# Editing a nanobody against a DUF3870 domain-containing protein

The target is a DUF3870 domain-containing protein from a Bacillota bacterium.

Target sequence: MPVGGRRVKTYYIVGDAQVASNNPIQQQYGAFFVGLEVNVHGHIIEASCNAILPLTRDFVRRLLVGRNINDIEEICADVDRYYHGSSQRTIIVALKDAHKKYSSKIASQREN

Starting nanobody, numbered sequentially along the chain: EVQLVESGGGLVQAGGSLRLSCVASGITLDDYTLAWYRQPPGNERDWVATINAFATVYADSVKGRFTVSRDNAKNTLYLQMNSLEPEDTATYYCWDFDAKIWGQGTLVTVSS

A model of the two together, with the target as the first chain:
């Protein structure tokens, strides 16, 4: 049984996406982050993001936990289908960035 | 108080089928992300399947053979296991990602 969180080695990865203001004179620029705790096989143990509303953070978490980041197309399809906020595309970009980082930094380590 | 109780384990011949149950109390199933894990003898606990409000996803090793379903009237999560193999021998656990609790487990033994 997992205790104090984890028996299996896990890694923390952050996918990010740039968020740009639509006002070029007062252009503000921020980033959206999705943080994932994953094991070497890509199973998502925990997830969070920097959305302002707690409800949004919880909804995004519930979309992600218990899934596998390698199923990125299915995950992004569910964001497209169920998340109808203005940050929908931004979340998708951040998730694809997280998948890229998992693939390059973590997945290569499981080859024995 | 949230509780998960697994049942339905037993001895079954290879090629056979078995249905496991996880009865939840203190929650409604459609509000929570639930998973099946299994722990083979002498090994770490491995993820089997996850169900949430958006999707049901399976580990590659069980795809096509195992099916998760739920009965909201009985507040029960099921794992239908078909085409069982000796490698499926394990104690099967139900996990609640939101309440962060485990059931007690139910033993499945698949004989050749």
């Amino acid at each position: 049984m997992p205790v104090g969180g984890r028996r299996v080695k896990t890694y923390y990865i952050v996918g990010d996406a740039q968020v740009a203001s639509n006002n070029p004179i007062q252009q503000q620029y921020g980033a959206f982050f999705v943080g994932l705790e994953v094991n070497v096989h890509g199973h998502i143990i925990e997830a969070s993001c920097n959305a302002i509303l707690p409800l949004t953070r919880d909804f995004v978490r519930r979309l992600l936990v218990g899934r596998n980041i390698n199923d990125i197309e299915e995950i992004c399809a569910d964001v497209d289908r169920y998340y109808h906020g203005s940050s929908q595309r931004t979340i998708i970009v951040a998730l694809k960035d997280a998948h890229k980082k998992y693939s390059s930094k973590i997945a290569s380590q499981r080859e024995n | 108080e949230v509780q998960l109780v697994e049942s339905g384990g037993g001895l079954v011949q290879a090629g056979g089928s078995l249905r496991l149950s996880c009865v939840a109390s203190g929650i409604t199933l459609d509000d929570y992300t639930l998973a099946w894990y299994r722990q083979p003898p002498g090994n770490e606990r491995d993820w089997v399947a996850t169900i949430n409000a958006f999707a049901t996803v399976y580990a590659d090793s069980v795809k096509g053979r195992f099916t998760v379903s739920r009965d909201n009237a009985k507040n029960t999560l099921y794992l239908q296991m078909n085409s069982l193999e000796p490698e499926d021998t394990a104690t099967y656990y139900c996990w609640d990602f939101d309440a962060k609790i485990w059931g007690q487990g139910t033993l499945v033994t698949v004989s050749s």

Every structure and outcome here comes from prediction, and none from measurement.

## The CDR loops

Q: What does T33A/N52E/V57L/F97E, spanning all three CDRs, do to the starting nanobody?

A: It brings a large predicted loss. In the parent sequence, T33 rests on target V65, N52 hydrogen-bonds to the backbone of target R62, and F97 covers target V65 and G66. The variant cannot be placed reliably. Glutamate plausibly suits F97's nonpolar site poorly, but no edit is isolated, and none is kept.

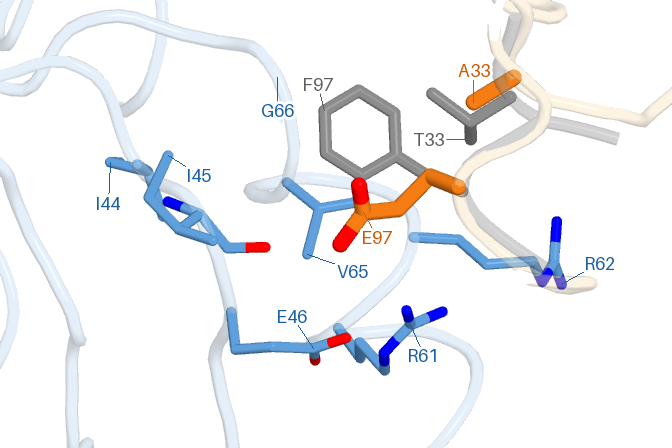
F97E and T33A, overlaid on the parent's pose near target R61, V65 and G66, with old side chains gray, new ones orange and target residues blue. In every panel, a dashed line is a polar contact in that particular model; the text counts only contacts that most of the models share.

Q: How does T33N/A55F, in CDR1 and CDR2, compare?

A: The modelled interaction gets stronger. Binder A55 only grazes target R67 and D78, whereas F55 lies against target L63 and R67. N33 touches target V65 more lightly than threonine does. The added ring is the likelier contributor, since it can cover both a leucine and an arginine's long side chain. This design becomes the parent sequence.

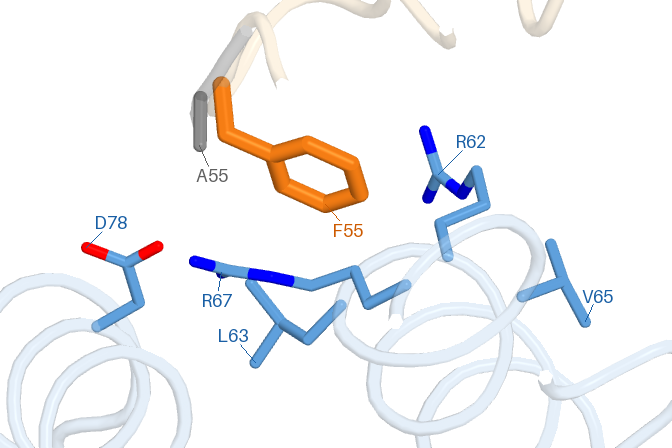
A55F beside target L63, R67 and D78.

Q: What follows from L29I/V57S in the same loops?

A: A predicted gain. Binder position 29 has no steady target contact with either residue. The small, polar S57 brushes target N68 and D71 as well as G66 and R67, and may suit that polar edge better than valine. Binder N33 also gains hydrogen bonds to the backbone of target R62 and V65, although binder K100 now sits near the like-charged target R61. Both edits are carried forward.

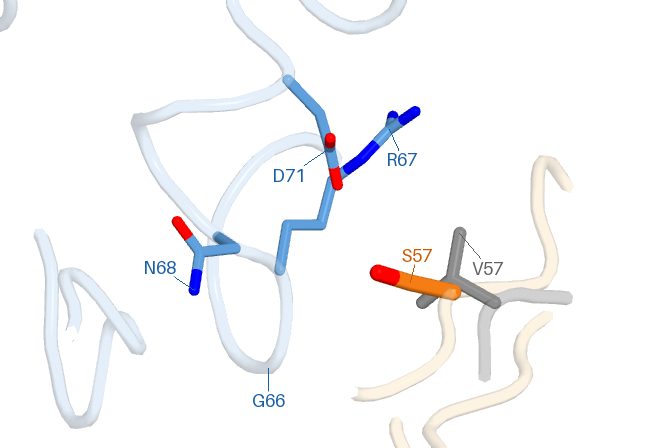
V57S near target G66, R67, N68 and D71.

Q: What happens with N33F/T50E/F55W/D98E, which enlarges side chains in every CDR?

A: The modelled interaction gets much weaker, and the parent sequence stays. Phenylalanine cannot make N33's side-chain hydrogen bonds, and glutamate puts a charge where binder T50 bonds to the backbone of target G66. Crowding is a reasonable guess, but there is no dependable pose to check it against.

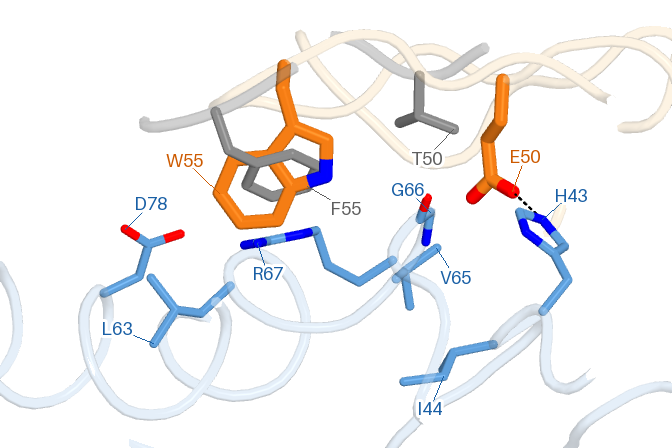
F55W and T50E with target L63, G66 and R67.

## CDR1 and CDR2 around target R62 and G66

Q: Does T28D/A53P, in CDR1 and CDR2, change the prediction?

A: It stays about level. Binder position 28 makes no steady contact before or after, P53 just reaches target R62, and the backbone of binder D31 gains a hydrogen bond to that arginine. These additions bring no evident benefit, so the parent sequence is retained.

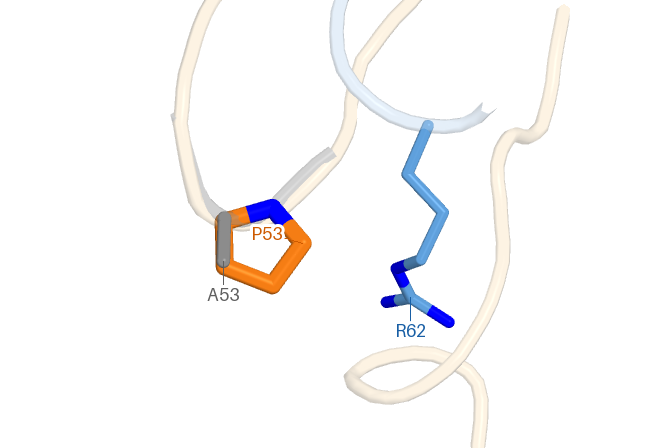
A53P next to target R62.

Q: How do the smaller side chains of D31S/T50A fare?

A: The predicted loss is large. Binder position 31 skims target R62 either way. A50 still sits against target G66 but lacks threonine's hydroxyl, and the hydrogen bond to the target backbone disappears. That is the likeliest cause, and new packing by binder F55 on target G66 and binder W102 on target P2 does not compensate. Neither edit is kept.

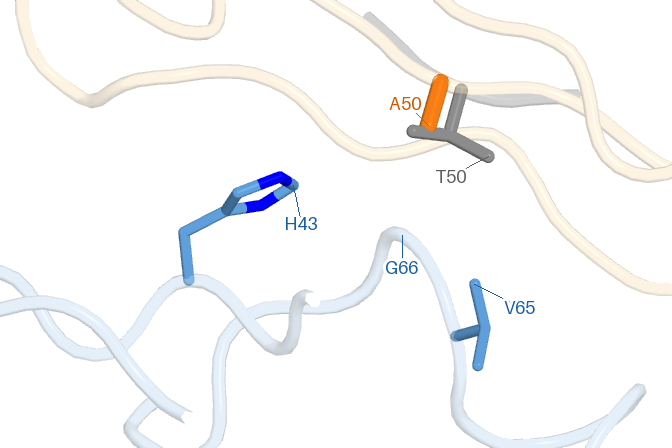
T50A with target H43, V65 and G66.

Q: What about T28D/D31G/Y32R/A53P, mostly in CDR1?

A: This gives a predicted gain and becomes the parent sequence. The contacts do not explain it: G31 only skims target R62, as aspartate does, and the other edited residues make no steady contact. Since T28D/A53P alone is neutral, D31G/Y32R appears to matter in this combination, perhaps by altering the loop's shape.

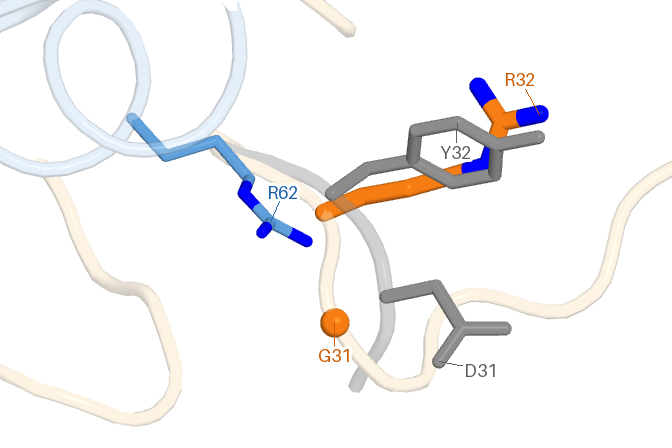
D31G and Y32R shown with target R62.

Q: Where does N33T/N52D/F55A/F97Y, across the three CDRs, lead?

A: To a much weaker modelled interaction, so it is set aside. Binder positions 33 and 55 revert to their starting residues, giving up the amide that bonds to the target backbone and the ring on target L63. Aspartate also lacks N52's side-chain hydrogen-bond donor. With the pose uncertain, these explanations remain tentative.

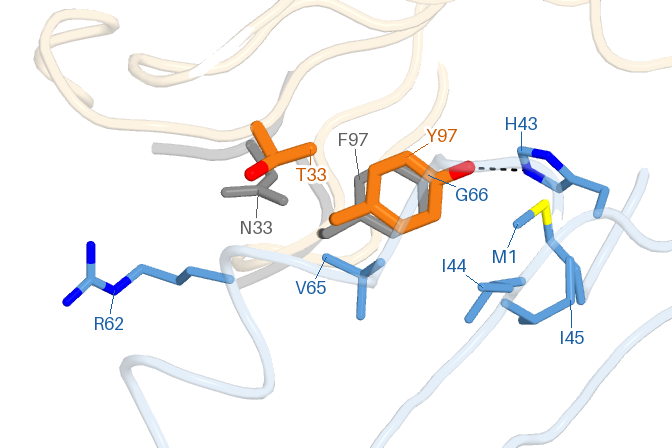
F97Y and N33T near target H43, R62, V65 and G66.

## The target's L63 patch and adjoining loop

Q: What is the effect of T50E/F54L, both in CDR2?

A: A large predicted loss, leaving the parent sequence in place. Binder F54 normally nestles against target F59, L63 and Y82, a hydrophobic patch formed by helices. Leucine offers less surface there, while charged glutamate cannot donate a hydrogen bond as T50 can beside target G66. No reliable placement emerges, and either edit could be responsible.

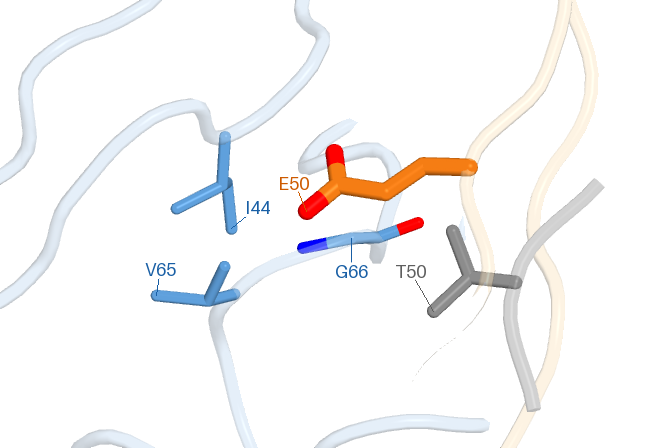
T50E beside target I44, V65 and G66.

Q: How does N33I/F55W, in CDR1 and CDR2, turn out?

A: The modelled interaction weakens sharply. I33 lies against target R62 and V65 but loses the hydrogen bonds to their backbone. W55 keeps contact with target L63 and R67 and adds G66, and binder K100 is no longer close to target R61. Extra packing seems a poor trade for the polar bonds, though tryptophan's bulk may also cost something. The edits are dropped.

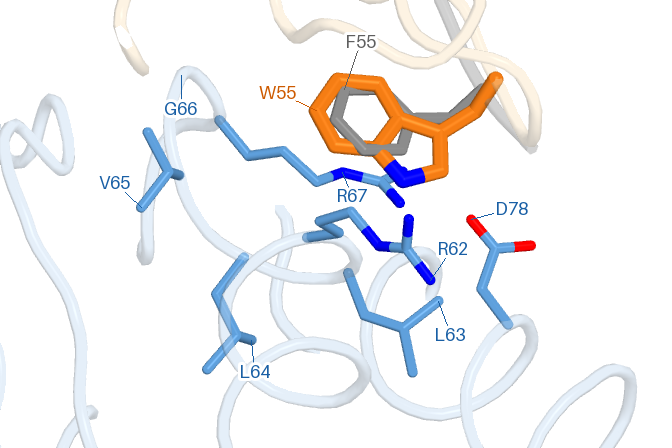
F55W against target L63, G66 and R67.

Q: And T50V/F55Y/S57A/F97L, in CDR2 and CDR3?

A: The result is a large predicted loss, and the parent sequence stands. Valine resembles T50 in shape but has no hydroxyl for target G66, while leucine replaces the flat ring over target V65 and G66. Binder position 55 gains a hydroxyl and 57 loses one. The complex is too uncertain to show which change matters.

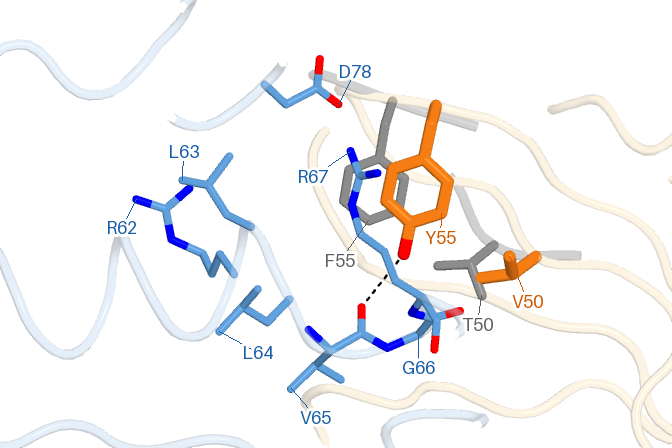
F55Y and T50V with target L63, G66 and R67.

Q: What comes of F54I/F55L, which makes the neighbouring CDR2 aromatics aliphatic?

A: A far weaker modelled interaction, so both phenylalanines stay. I54 still meets target F59, L63 and Y82 and adds R62, and L55 still meets target L63 and R67. However, binder N33 loses its hydrogen bonds to the target backbone. The rings may help seat the neighbouring loop in a way that hydrophobicity alone does not.

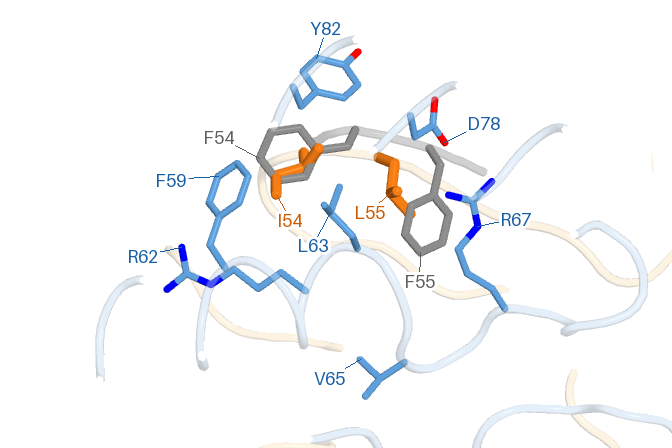
F54I and F55L among target F59, L63, R67 and Y82.

## CDR3 and the neighbouring loops

Q: How does G31F/F55I/S57T/F97A, touching each CDR, compare with the parent sequence?

A: It shows a large predicted loss and is not kept. Alanine removes most of the side chain that covers target V65 and G66, and isoleucine replaces the ring on target L63 and R67. F31 also adds bulk near target R62. Lost aromatic packing is a plausible cause, but the variant has no trustworthy pose.

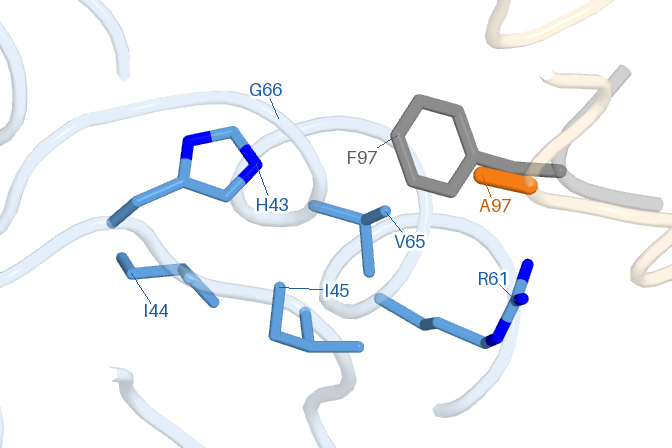
F97A near target R61, V65 and G66.

Q: What does N33S/F55A/T56K/F97Y do across the same loops?

A: The modelled interaction gets weaker. S33 loses the bonds to the backbone of target R62 and V65, A55 only grazes target R67, and K56 makes no steady contact. Y97 preserves phenylalanine's contacts and adds a hydrogen bond to target H43, while binder N52 gains one to the backbone of target V65. The losses at 33 and 55 appear to outweigh these additions, and the parent sequence remains.

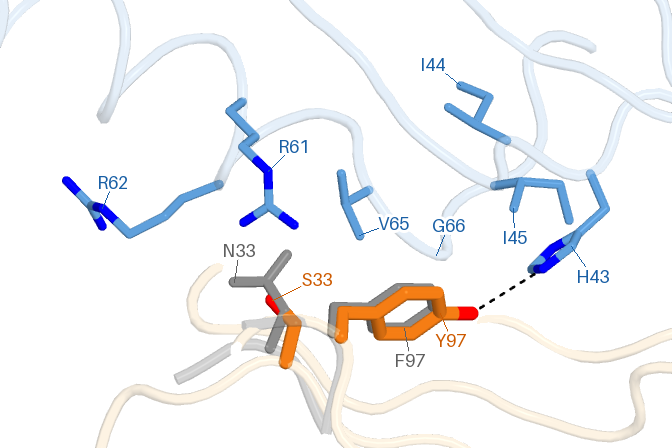
F97Y and N33S with target H43, R61, R62 and V65.

Q: What is predicted for G31R/T50N/F55I/F97Q, again in all three CDRs?

A: A large predicted loss, with nothing carried forward. Glutamine puts a polar group where F97 covers target V65, and binder position 55 loses its ring. Asparagine can form hydrogen bonds, but may not reach target G66 with threonine's geometry. No clear binding arrangement is available to test these ideas.

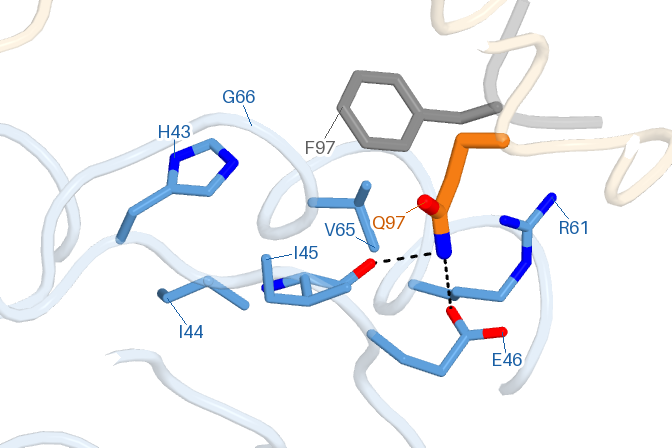
F97Q beside target H43, R61, V65 and G66.

Q: How does G31A/N33D/F54W/F55L, in CDR1 and CDR2, fare?

A: The modelled interaction becomes much weaker, and the edits are discarded. Aspartate matches N33 in size but lacks its donor for the target backbone. Tryptophan may overfill the site by target F59 and Y82, and leucine removes the adjacent ring. These are inferences from the parent sequence, because the variant's placement is unresolved.

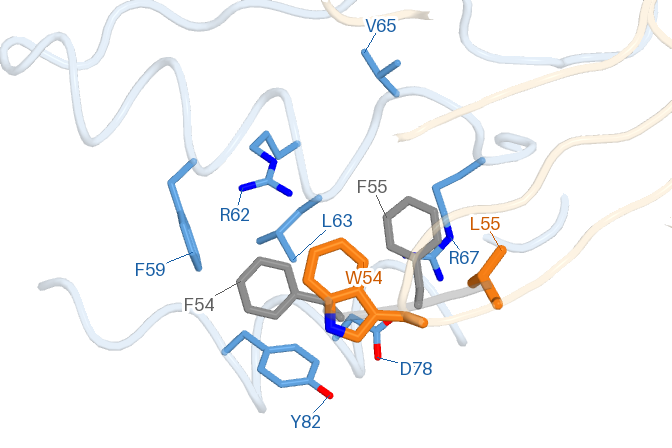
F54W and F55L near target F59, L63, R67 and Y82.

Q: What about D98N/K100R, confined to CDR3?

A: It produces a predicted loss. Neutral N98 gives up aspartate's salt bridge to target R61 and hardly touches it. R100 keeps the salt bridge to target E46 and adds packing there, but remains near the positive target R61. The missing negative charge is the likelier cause, and the parent sequence is unchanged.

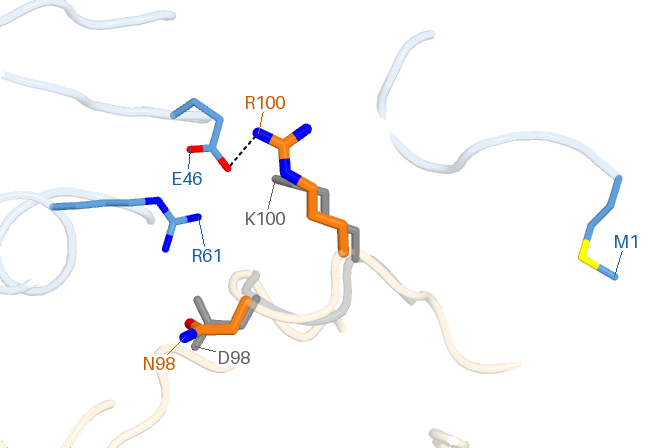
K100R and D98N with target E46 and R61.

## The whole interface

The best design combines T33N/A55F, L29I/V57S and T28D/D31G/Y32R/A53P, for a large predicted gain over the start and a confidently modelled interface.

Final sequence: EVQLVESGGGLVQAGGSLRLSCVASGIDIDGRNLAWYRQPPGNERDWVATINPFFTSYADSVKGRFTVSRDNAKNTLYLQMNSLEPEDTATYYCWDFDAKIWGQGTLVTVSS

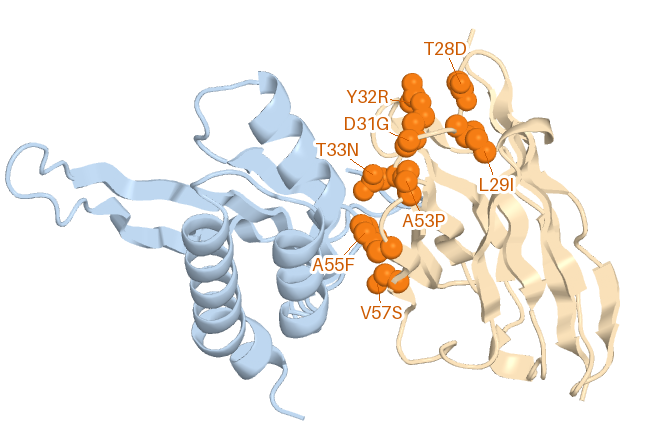
The final complex, with the target pale blue, the binder pale orange and side chains that differ from the start as orange spheres.

The predictions favor a binder that meets the target's exposed backbone with compact, neutral hydrogen-bonding side chains: N33 for target R62 and V65, N52 for target R62, and T50 for target G66. Around these they favor phenylalanines, with F54 on target F59, L63 and Y82, F55 on target L63 and R67, and F97 on target V65 and G66. Tyrosine at 97 can keep those contacts, but appears only in designs with predicted losses.

Complementary charges pair binder D98 with target R61 and binder K100 with target E46. In the unedited framework, Y37 and W47 meet target H43, while R45 and W102 rest on target V3. Binder positions 28, 29, 31, 32, 53 and 57 make little contact and have room for change.

The predictions argue against removing the hydrogen-bond donors at 33 and 50, putting bulk or acids there, swapping the phenylalanines for aliphatic residues or those at 54 and 55 for tryptophan, and neutralizing D98. Because the edits come in groups, each single-position preference is an inference.